# Side-chain swaps in a minibinder for 8-oxo-dGTP diphosphatase

The target was 8-oxo-dGTP diphosphatase.

Target sequence: MKVIKVVAAIIHEDHKILIAKRNYGEFDGLFEFPGGKVEPGETGEEAIVREIQEEMHVDIAVERFYTNVQYDYPTFHLDMDCYLCHLEDHHLKLDAHSEVKWIDHDDPSIKWCPADTFVINTLIERGF

Starting binder sequence: QSEAEKRRELNRIFNEVLLKVYELEEDPEKTRKIIRKLQEFYLKEPEFLLKNGPEGVTEFLLSQ

Predicted structure:
Amino acid sequence: MKVIKVVAAIIHEDHKILIAKRNYGEFDGLFEFPGGKVEPGETGEEAIVREIQEEMHVDIAVERFYTNVQYDYPTFHLDMDCYLCHLEDHHLKLDAHSEVKWIDHDDPSIKWCPADTFVINTLIERGF
Amino acid sequence: QSEAEKRRELNRIFNEVLLKVYELEEDPEKTRKIIRKLQEFYLKEPEFLLKNGPEGVTEFLLSQ
Repeated sequence: MKVIKVVAAIIHEDHKILIAKRNYGEFDGLFEFPGGKVEPGETGEEAIVREIQEEMHVDIAVERFYTNVQYDYPTFHLDMDCYLCHLEDHHLKLDAHSEVKWIDHDDPSIKWCPADTFVINTLIERGF
Repeated sequence: QSEAEKRRELNRIFNEVLLKVYELEEDPEKTRKIIRKLQEFYLKEPEFLLKNGPEGVTEFLLSQ
């Protein structure tokens, strides 16, 4: 099975985290932690900085690795590293998402992409 | 069925149930409870998902 290495950003500020609603594909309208594929020659940290710049047009700083999610889709295996990050500027422009939200708790109105349901669970277990 | 095949089928069922619950249940609090229960089955009792399939699991969870 093909393995796709992806990275996601857990961007936090003032006890809130940033989540983004997808605007395309099978999971259109569901929320995710923003990110994307690691490109050849990139570290995971380089990839997440690049992805957030491409998707949201902001600079982030990576604080640390947070968690990993492994998830099998029908045609590929997702290997996703999640990094704790903070914004270095606040002028977001959304190219890949229809909206963003800052959440300070596990809001039941948020509909998550399948793999991201496990990321939010880990956040809750660790005190979010 | 190999372990890899079981994992792919399990995740297919999870994804389909998740999307059906989002479609069919309007109450956010109830939706959240159902998804938590789905995750419990996925992590602790995956054979329940495999035995009942996406339609059976959805019907069971929504009947709670």

All structures and binding outcomes described here were computed, not measured.

## 1. P28V

Binder Pro28, in the second helix, rested against target Pro108 and Ser109. When the P28V mutant was set against the running best, at this point the starting design, its predicted binding was inferior. It could not be placed reliably on the target, so its contacts were unknown. The rigid proline ring may have shaped this end of the helix to fit the target loop.

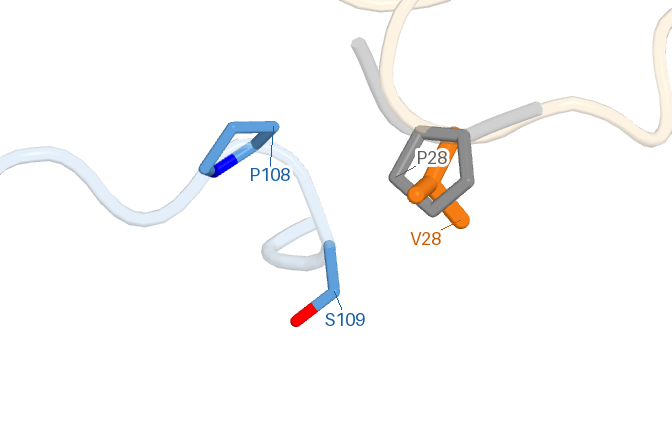
P28V beside target Pro108 and Ser109, with the old side chain in gray, the new one in orange and target residues in blue. These views use one predicted model apiece and draw its polar contacts as dashes; the text counts only contacts that most of the models share.

## 2. E29K/R32Q

Binder Glu29 and Arg32, in the second helix, both touched target Pro108, and Arg32 formed a salt bridge with target Asp106. Benchmarked against the running best, E29K/R32Q ranked higher for predicted binding. Both new residues still touched Pro108, and Gln32 hydrogen-bonded to the Asp106 backbone. A neutral amide may have suited this loop, or lysine its acidic character, but neither swap could be credited alone. Both were carried forward.

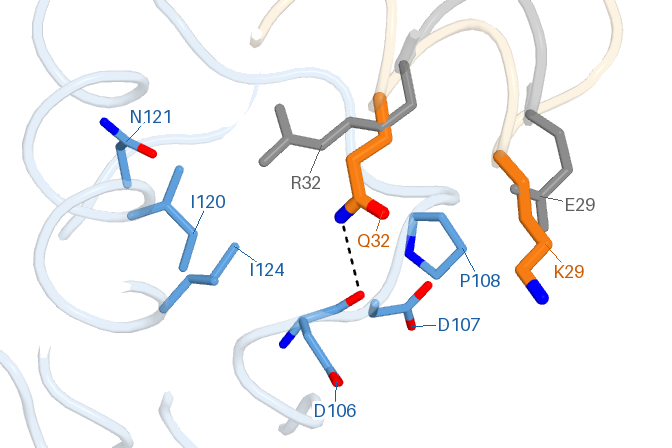
E29K/R32Q with target Asp106, Asp107, Pro108 and Ile124.

## 3. Y42N

The Y42N swap replaced binder Tyr42, a second-helix residue lying against target Phe118. Predicted binding worsened sharply. Asn42 only grazed Phe118, and binder Leu43 lost its contact with the same ring. A short polar side chain was probably unable to cover this hydrophobic surface.

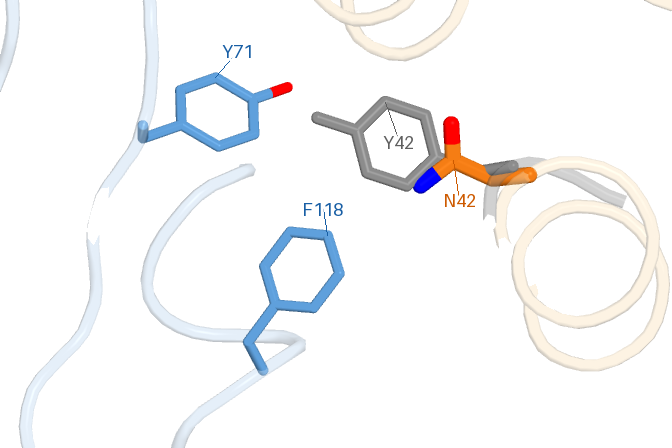
Y42N with target Tyr71 and Phe118.

## 4. L19W

Binder Leu19, in the first helix, leaned on target Phe27. When the binder took on L19W, its modelled engagement with the target was severely impaired. Trp19 kept the Phe27 contact and also reached target Leu30, so the contacts alone did not explain the loss. The bulky indole may have fitted awkwardly.

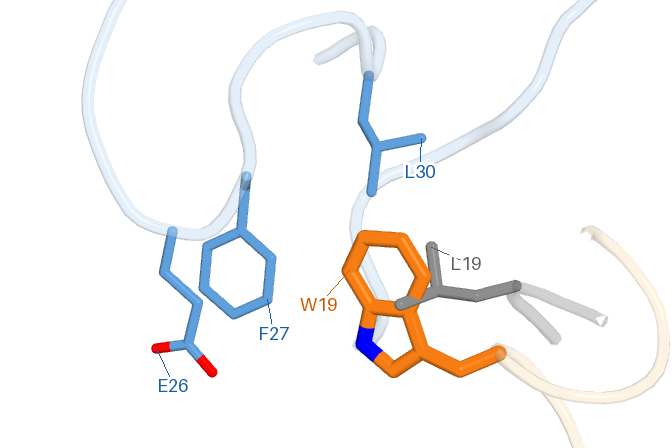
L19W with target Glu26, Phe27 and Leu30.

## 5. Q39S

Binder Gln39, in the second helix, lay against target Thr117, Phe118 and Asn121, and hydrogen-bonded to the side chain and backbone of Thr117. Set against the running best, Q39S proved about equal in predicted binding. Ser39 gave up those contacts for a hydrogen bond to Asn121, while binder Tyr42 reached target Tyr71. Either these gains compensated, or the glutamine's bonds had been worth little more than the bonds to water they replaced. The swap was not retained.

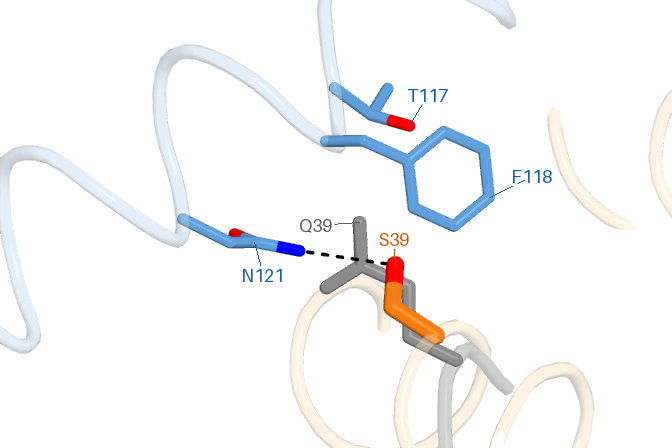
Q39S with target Thr117, Phe118 and Asn121.

## 6. L18M

Binder Leu18, in the first helix, sat on target Pro114 and Thr117. Compared with the running best, L18M ranked far lower for predicted binding. Met18 kept both partners and added target Trp112, but binder Gln39 lost its packing against target Phe118 and Asn121. The longer, more flexible chain may have disturbed a fit that branched leucine supported.

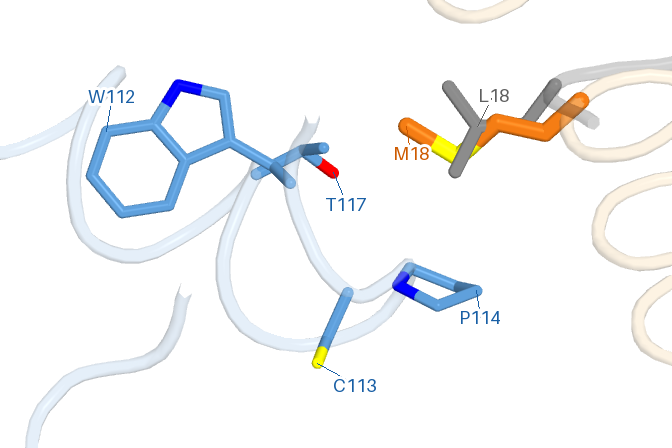
L18M with target Trp112, Cys113, Pro114 and Thr117.

## 7. N15D

Binder Asn15, in the first helix, touched target Phe27, Tyr71 and Pro114 and hydrogen-bonded to Tyr71. Computed binding with N15D worsened. Asp15 kept the hydrogen bond and the packing against Tyr71 and Pro114, but lost Phe27. Because the two side chains are nearly the same shape, the likely cost lay in placing a charge among largely nonpolar rings.

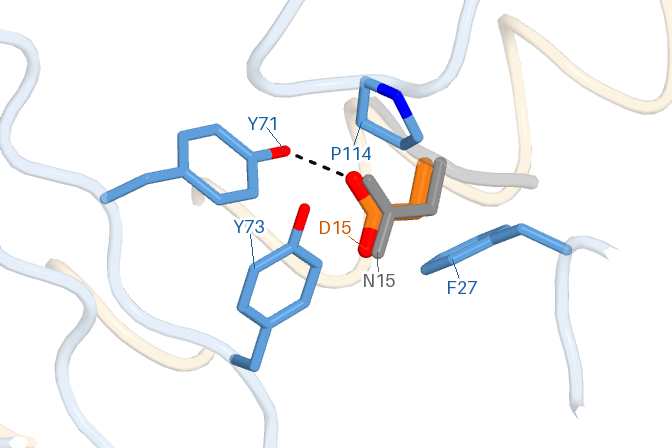
N15D with target Phe27, Tyr71, Tyr73 and Pro114.

## 8. R7Y/N11Q

In the binder's first helix, Arg7 formed a salt bridge with target Asp72. Binder Asn11 touched target Tyr71 and Asp72, hydrogen-bonding to the Asp72 backbone and, through its own backbone, to Tyr71. Once the binder took on R7Y/N11Q, its predicted engagement was greatly impaired.

Both new residues hydrogen-bonded to the backbone of target Gln70, and Gln11 kept the bond to Asp72, but the salt bridge and the bond to Tyr71 disappeared. Losing the charge pair, lengthening residue 11, or both could have been responsible.

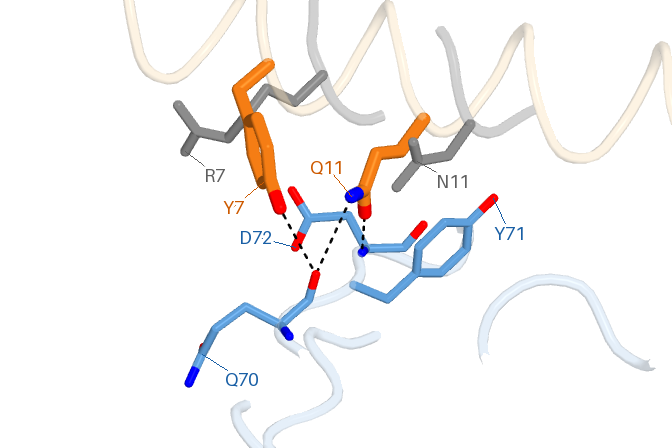
R7Y/N11Q with target Gln70, Tyr71 and Asp72.

## 9. L19E

L19E put a carboxylate where binder Leu19 had met target Phe27. The mutant was set against the running best, and its computed binding was far inferior. Glu19 found no lasting partner, and binder Tyr22 lost touch with target Leu30. A charged group that prefers water was probably a poor match for this nonpolar patch.

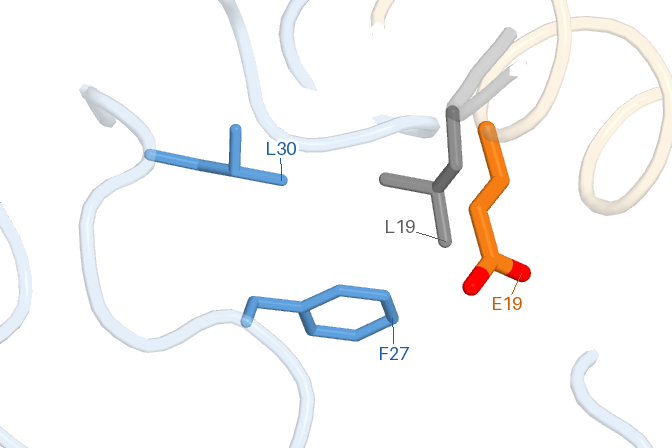
L19E with target Phe27 and Leu30.

## 10. L19Y

L19Y exchanged the same binder leucine, next to target Phe27, for a phenolic ring. Benchmarked against the running best, it ranked lower for predicted binding. Tyr19 still touched Phe27, but binder Tyr22 lost target Leu30, and the backbone of binder Asn11 lost its bond to target Tyr71. Together with the tryptophan and glutamate results, this suggested a site suited to a nonpolar side chain of moderate size.

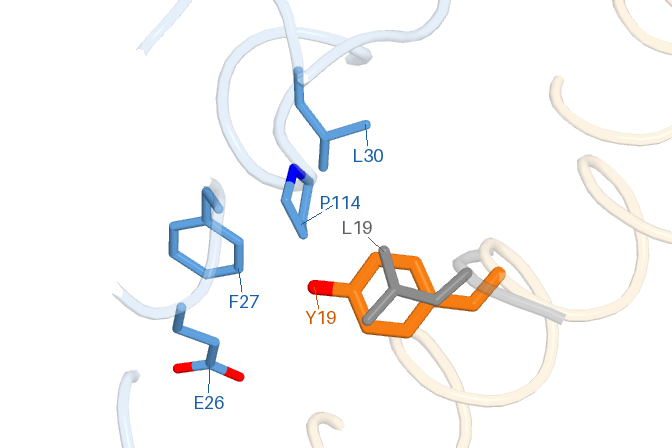
L19Y with target Glu26, Phe27, Leu30 and Pro114.

## 11. Y22E

Binder Tyr22, in the first helix, lay against target Leu30 and Lys111. Its backbone hydrogen-bonded to Lys111, and its side chain to the backbone of target Trp112. Predicted binding with Y22E deteriorated greatly. No dependable bound arrangement emerged, leaving no new contacts to examine. Glutamate presumably could not reproduce the tyrosine's combination of a broad ring and a hydrogen-bonding tip.

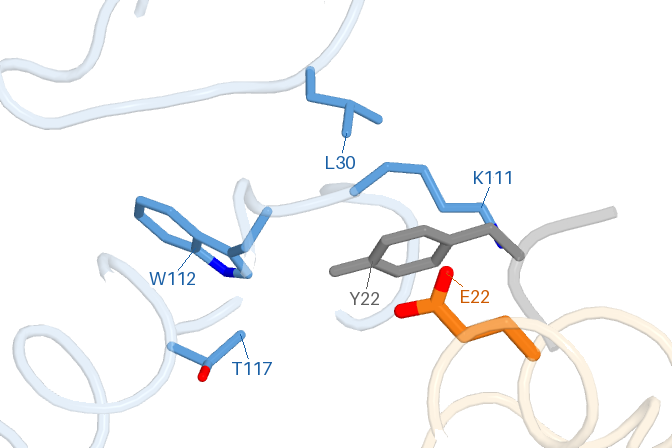
Y22E with target Leu30, Lys111, Trp112 and Thr117.

## 12. R8Y/N15V

In the running best, binder Arg8 touched target Pro74. Further along the first helix, Asn15 contacted target Phe27 and Pro114 and hydrogen-bonded to Tyr71. With R8Y/N15V in place, the binder's modelled engagement was impaired. Tyr8 merely brushed target Asp72, Tyr73 and Pro74, while Val15 kept Phe27 and Pro114 but lost Tyr71. Valine's lack of a polar side chain offered a plausible cause, although the two swaps were not separated.

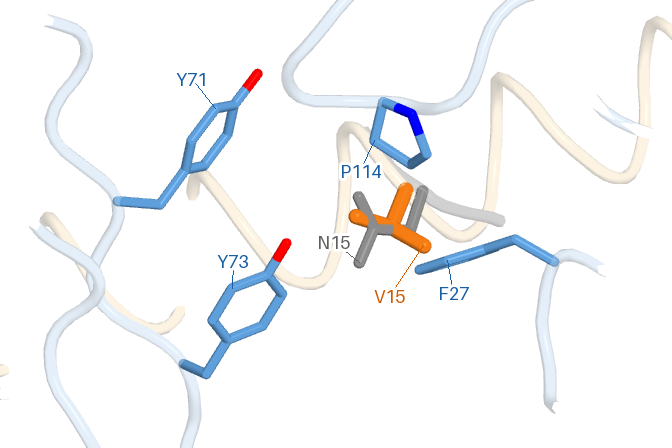
The N15V swap with target Phe27, Tyr71, Tyr73 and Pro114.

## 13. L18F

L18F placed an aromatic ring where binder Leu18 had touched target Pro114 and Thr117. Set against the running best, the mutant showed inferior predicted binding. Phe18 added target Trp112 and Cys113 to those partners, but binder Phe14 and Asn15 lost Pro114, and binder Tyr22 lost its backbone bond to target Lys111. As with methionine, extra reach here seemed to come at the expense of contacts elsewhere.

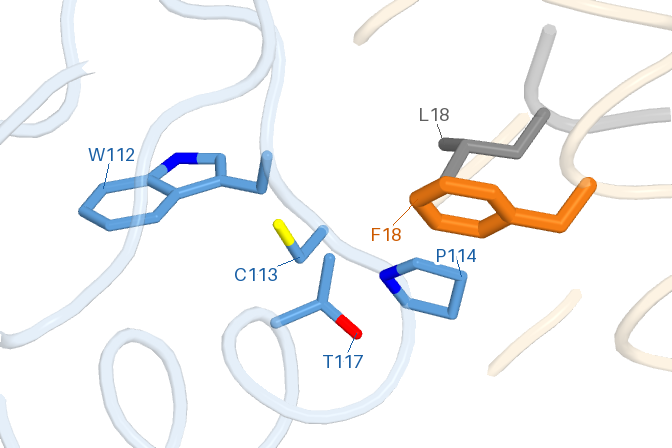
L18F with target Trp112, Cys113, Pro114 and Thr117.

## 14. E26K/Q32R

The binder's Glu26, in the loop between its helices, had no consistent target partner, while its Gln32 touched target Pro108 and hydrogen-bonded to the Asp106 backbone. Against the running best, E26K/Q32R ranked far lower for predicted binding.

Lys26 likewise found no steady partner. Arg32 regained its salt bridge with Asp106 and bonded to the backbone of target Ile110, yet binder Asn11, Leu18 and Tyr22 each lost some contact with the target. Added positive charge near binder Lys29 may have shifted the fit, but neither swap could be blamed alone.

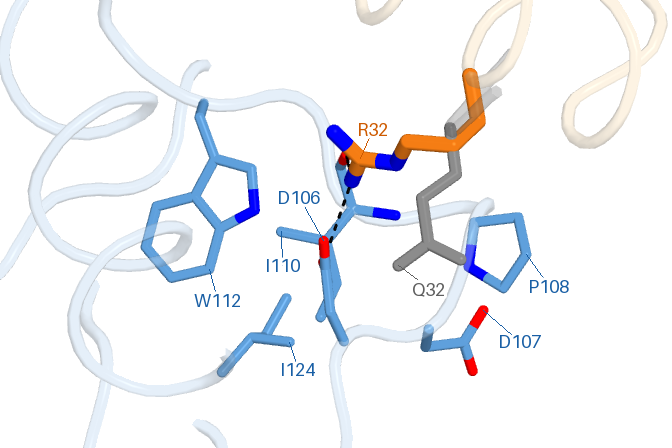
The Q32R swap with target Asp106, Pro108 and Ile110.

## 15. Q39I

Q39I removed the amide of binder Gln39, which had hydrogen-bonded to target Thr117 and also lain against Phe118 and Asn121. Predicted binding improved greatly. Ile39 packed against the same residues without the hydrogen bonds. Binder Arg36 reached target Ile124, although binder Leu43 lost Phe118.

This face of the target helix apparently rewarded nonpolar cover more than polar bonding, consistent with the earlier tolerance of serine. Q39I joined E29K/R32Q in the running best.

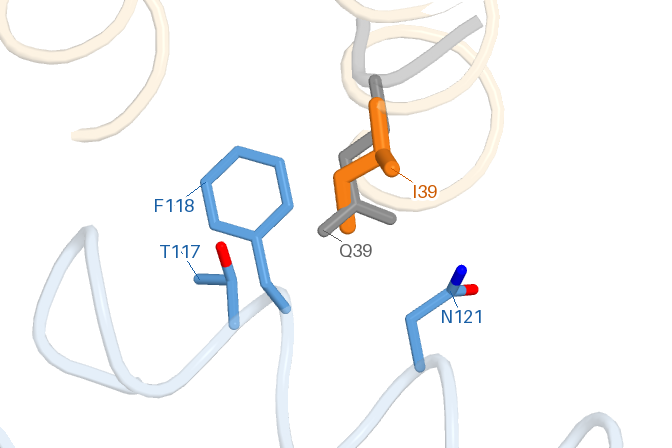
Q39I with target Thr117, Phe118 and Asn121.

## 16. Y42F

Binder Tyr42 now touched both Tyr71 and Phe118 of the target. When the binder took on Y42F, its predicted engagement was essentially preserved. Phe42 kept Phe118 but not Tyr71, while binder Ile35 met target Thr117 and binder Leu43 regained Phe118. Read alongside Y42N, this implied that the ring mattered more than its hydroxyl. The running best kept tyrosine.

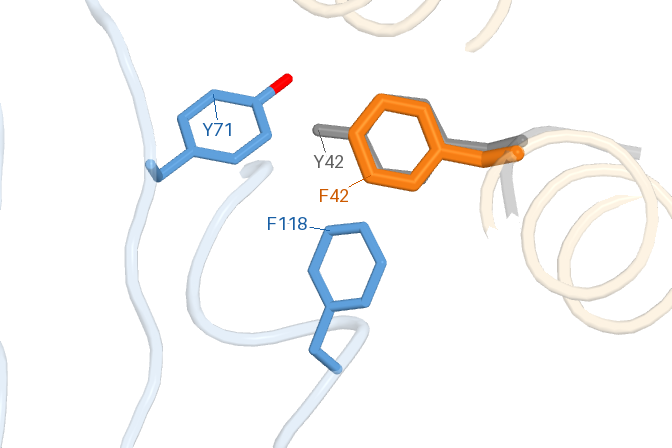
Y42F with target Tyr71 and Phe118.

## 17. N11G

Binder Asn11 rested on target Tyr71, bonded to it through the binder's backbone, and used its side chain to hydrogen-bond to the backbone of target Asp72. When N11G was set against the running best, its predicted binding was superior.

Gly11 kept only the backbone bond to Tyr71. Elsewhere, binder Ile35 and Leu43 gained contact with target Thr117 and Phe118, respectively, but Y42F had produced the same gains without benefit, so the contacts did not fully explain the result. Although glycine usually destabilizes helices, removing the side chain may have let this one settle more comfortably against the target strand. The swap was kept.

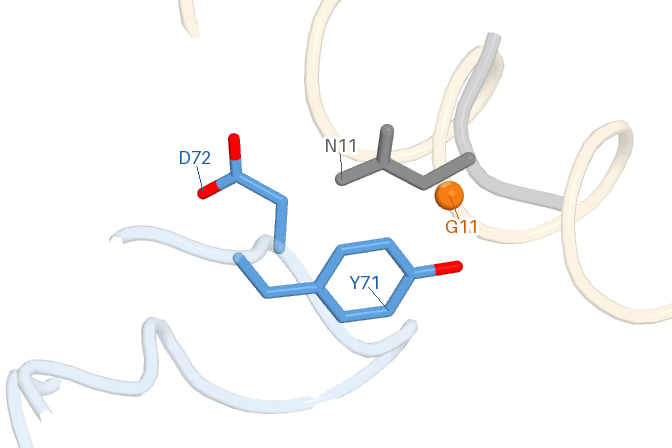
N11G with target Tyr71 and Asp72.

## The final design and what the target favored

The best design overall carried N11G/E29K/R32Q/Q39I. Its predicted binding was far better than that of the starting design, and its interface was modelled with confidence.

Final binder sequence: QSEAEKRRELGRIFNEVLLKVYELEEDPKKTQKIIRKLIEFYLKEPEFLLKNGPEGVTEFLLSQ

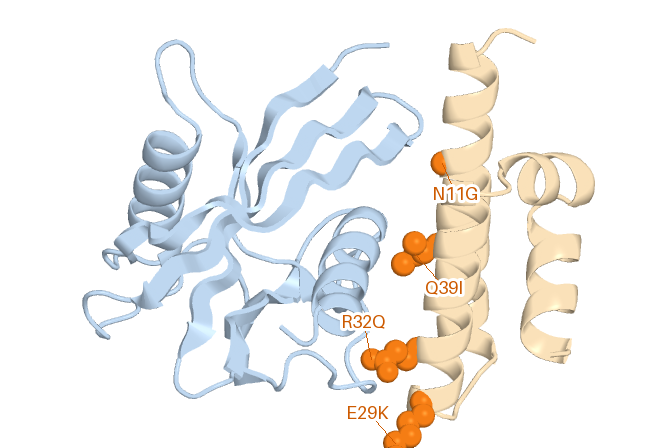
The whole final complex, with the target in pale blue, the binder in pale orange and the side chains that differ from the start as orange spheres.

On the binder's first helix, the predictions favored leucine at position 18, against target Pro114 and Thr117, and at position 19, against target Phe27. They also favored a neutral amide at 15, bonded to target Tyr71, and tyrosine at 22, spanning target Leu30, Lys111 and Trp112. Glycine was preferred at 11, facing the target strand. Binder Arg7 remained paired with target Asp72, although its contribution was never isolated.

On the second helix, the predictions favored proline at 28, beside target Pro108, and nonpolar cover around target Phe118, supplied by a branched aliphatic residue at 39 and an aromatic ring, with or without a hydroxyl, at 42. Lysine at 29 and glutamine at 32 were favored as a pair.

The predictions argued against acidic residues at binder positions 15, 19 and 22, longer or bulkier replacements for the leucines at 18 and 19, and a short polar residue at 42. Extra contacts or salt bridges did not by themselves signal better predicted binding. The modelled target favored side chains that covered its nonpolar patches while leaving the rest of the binder well seated.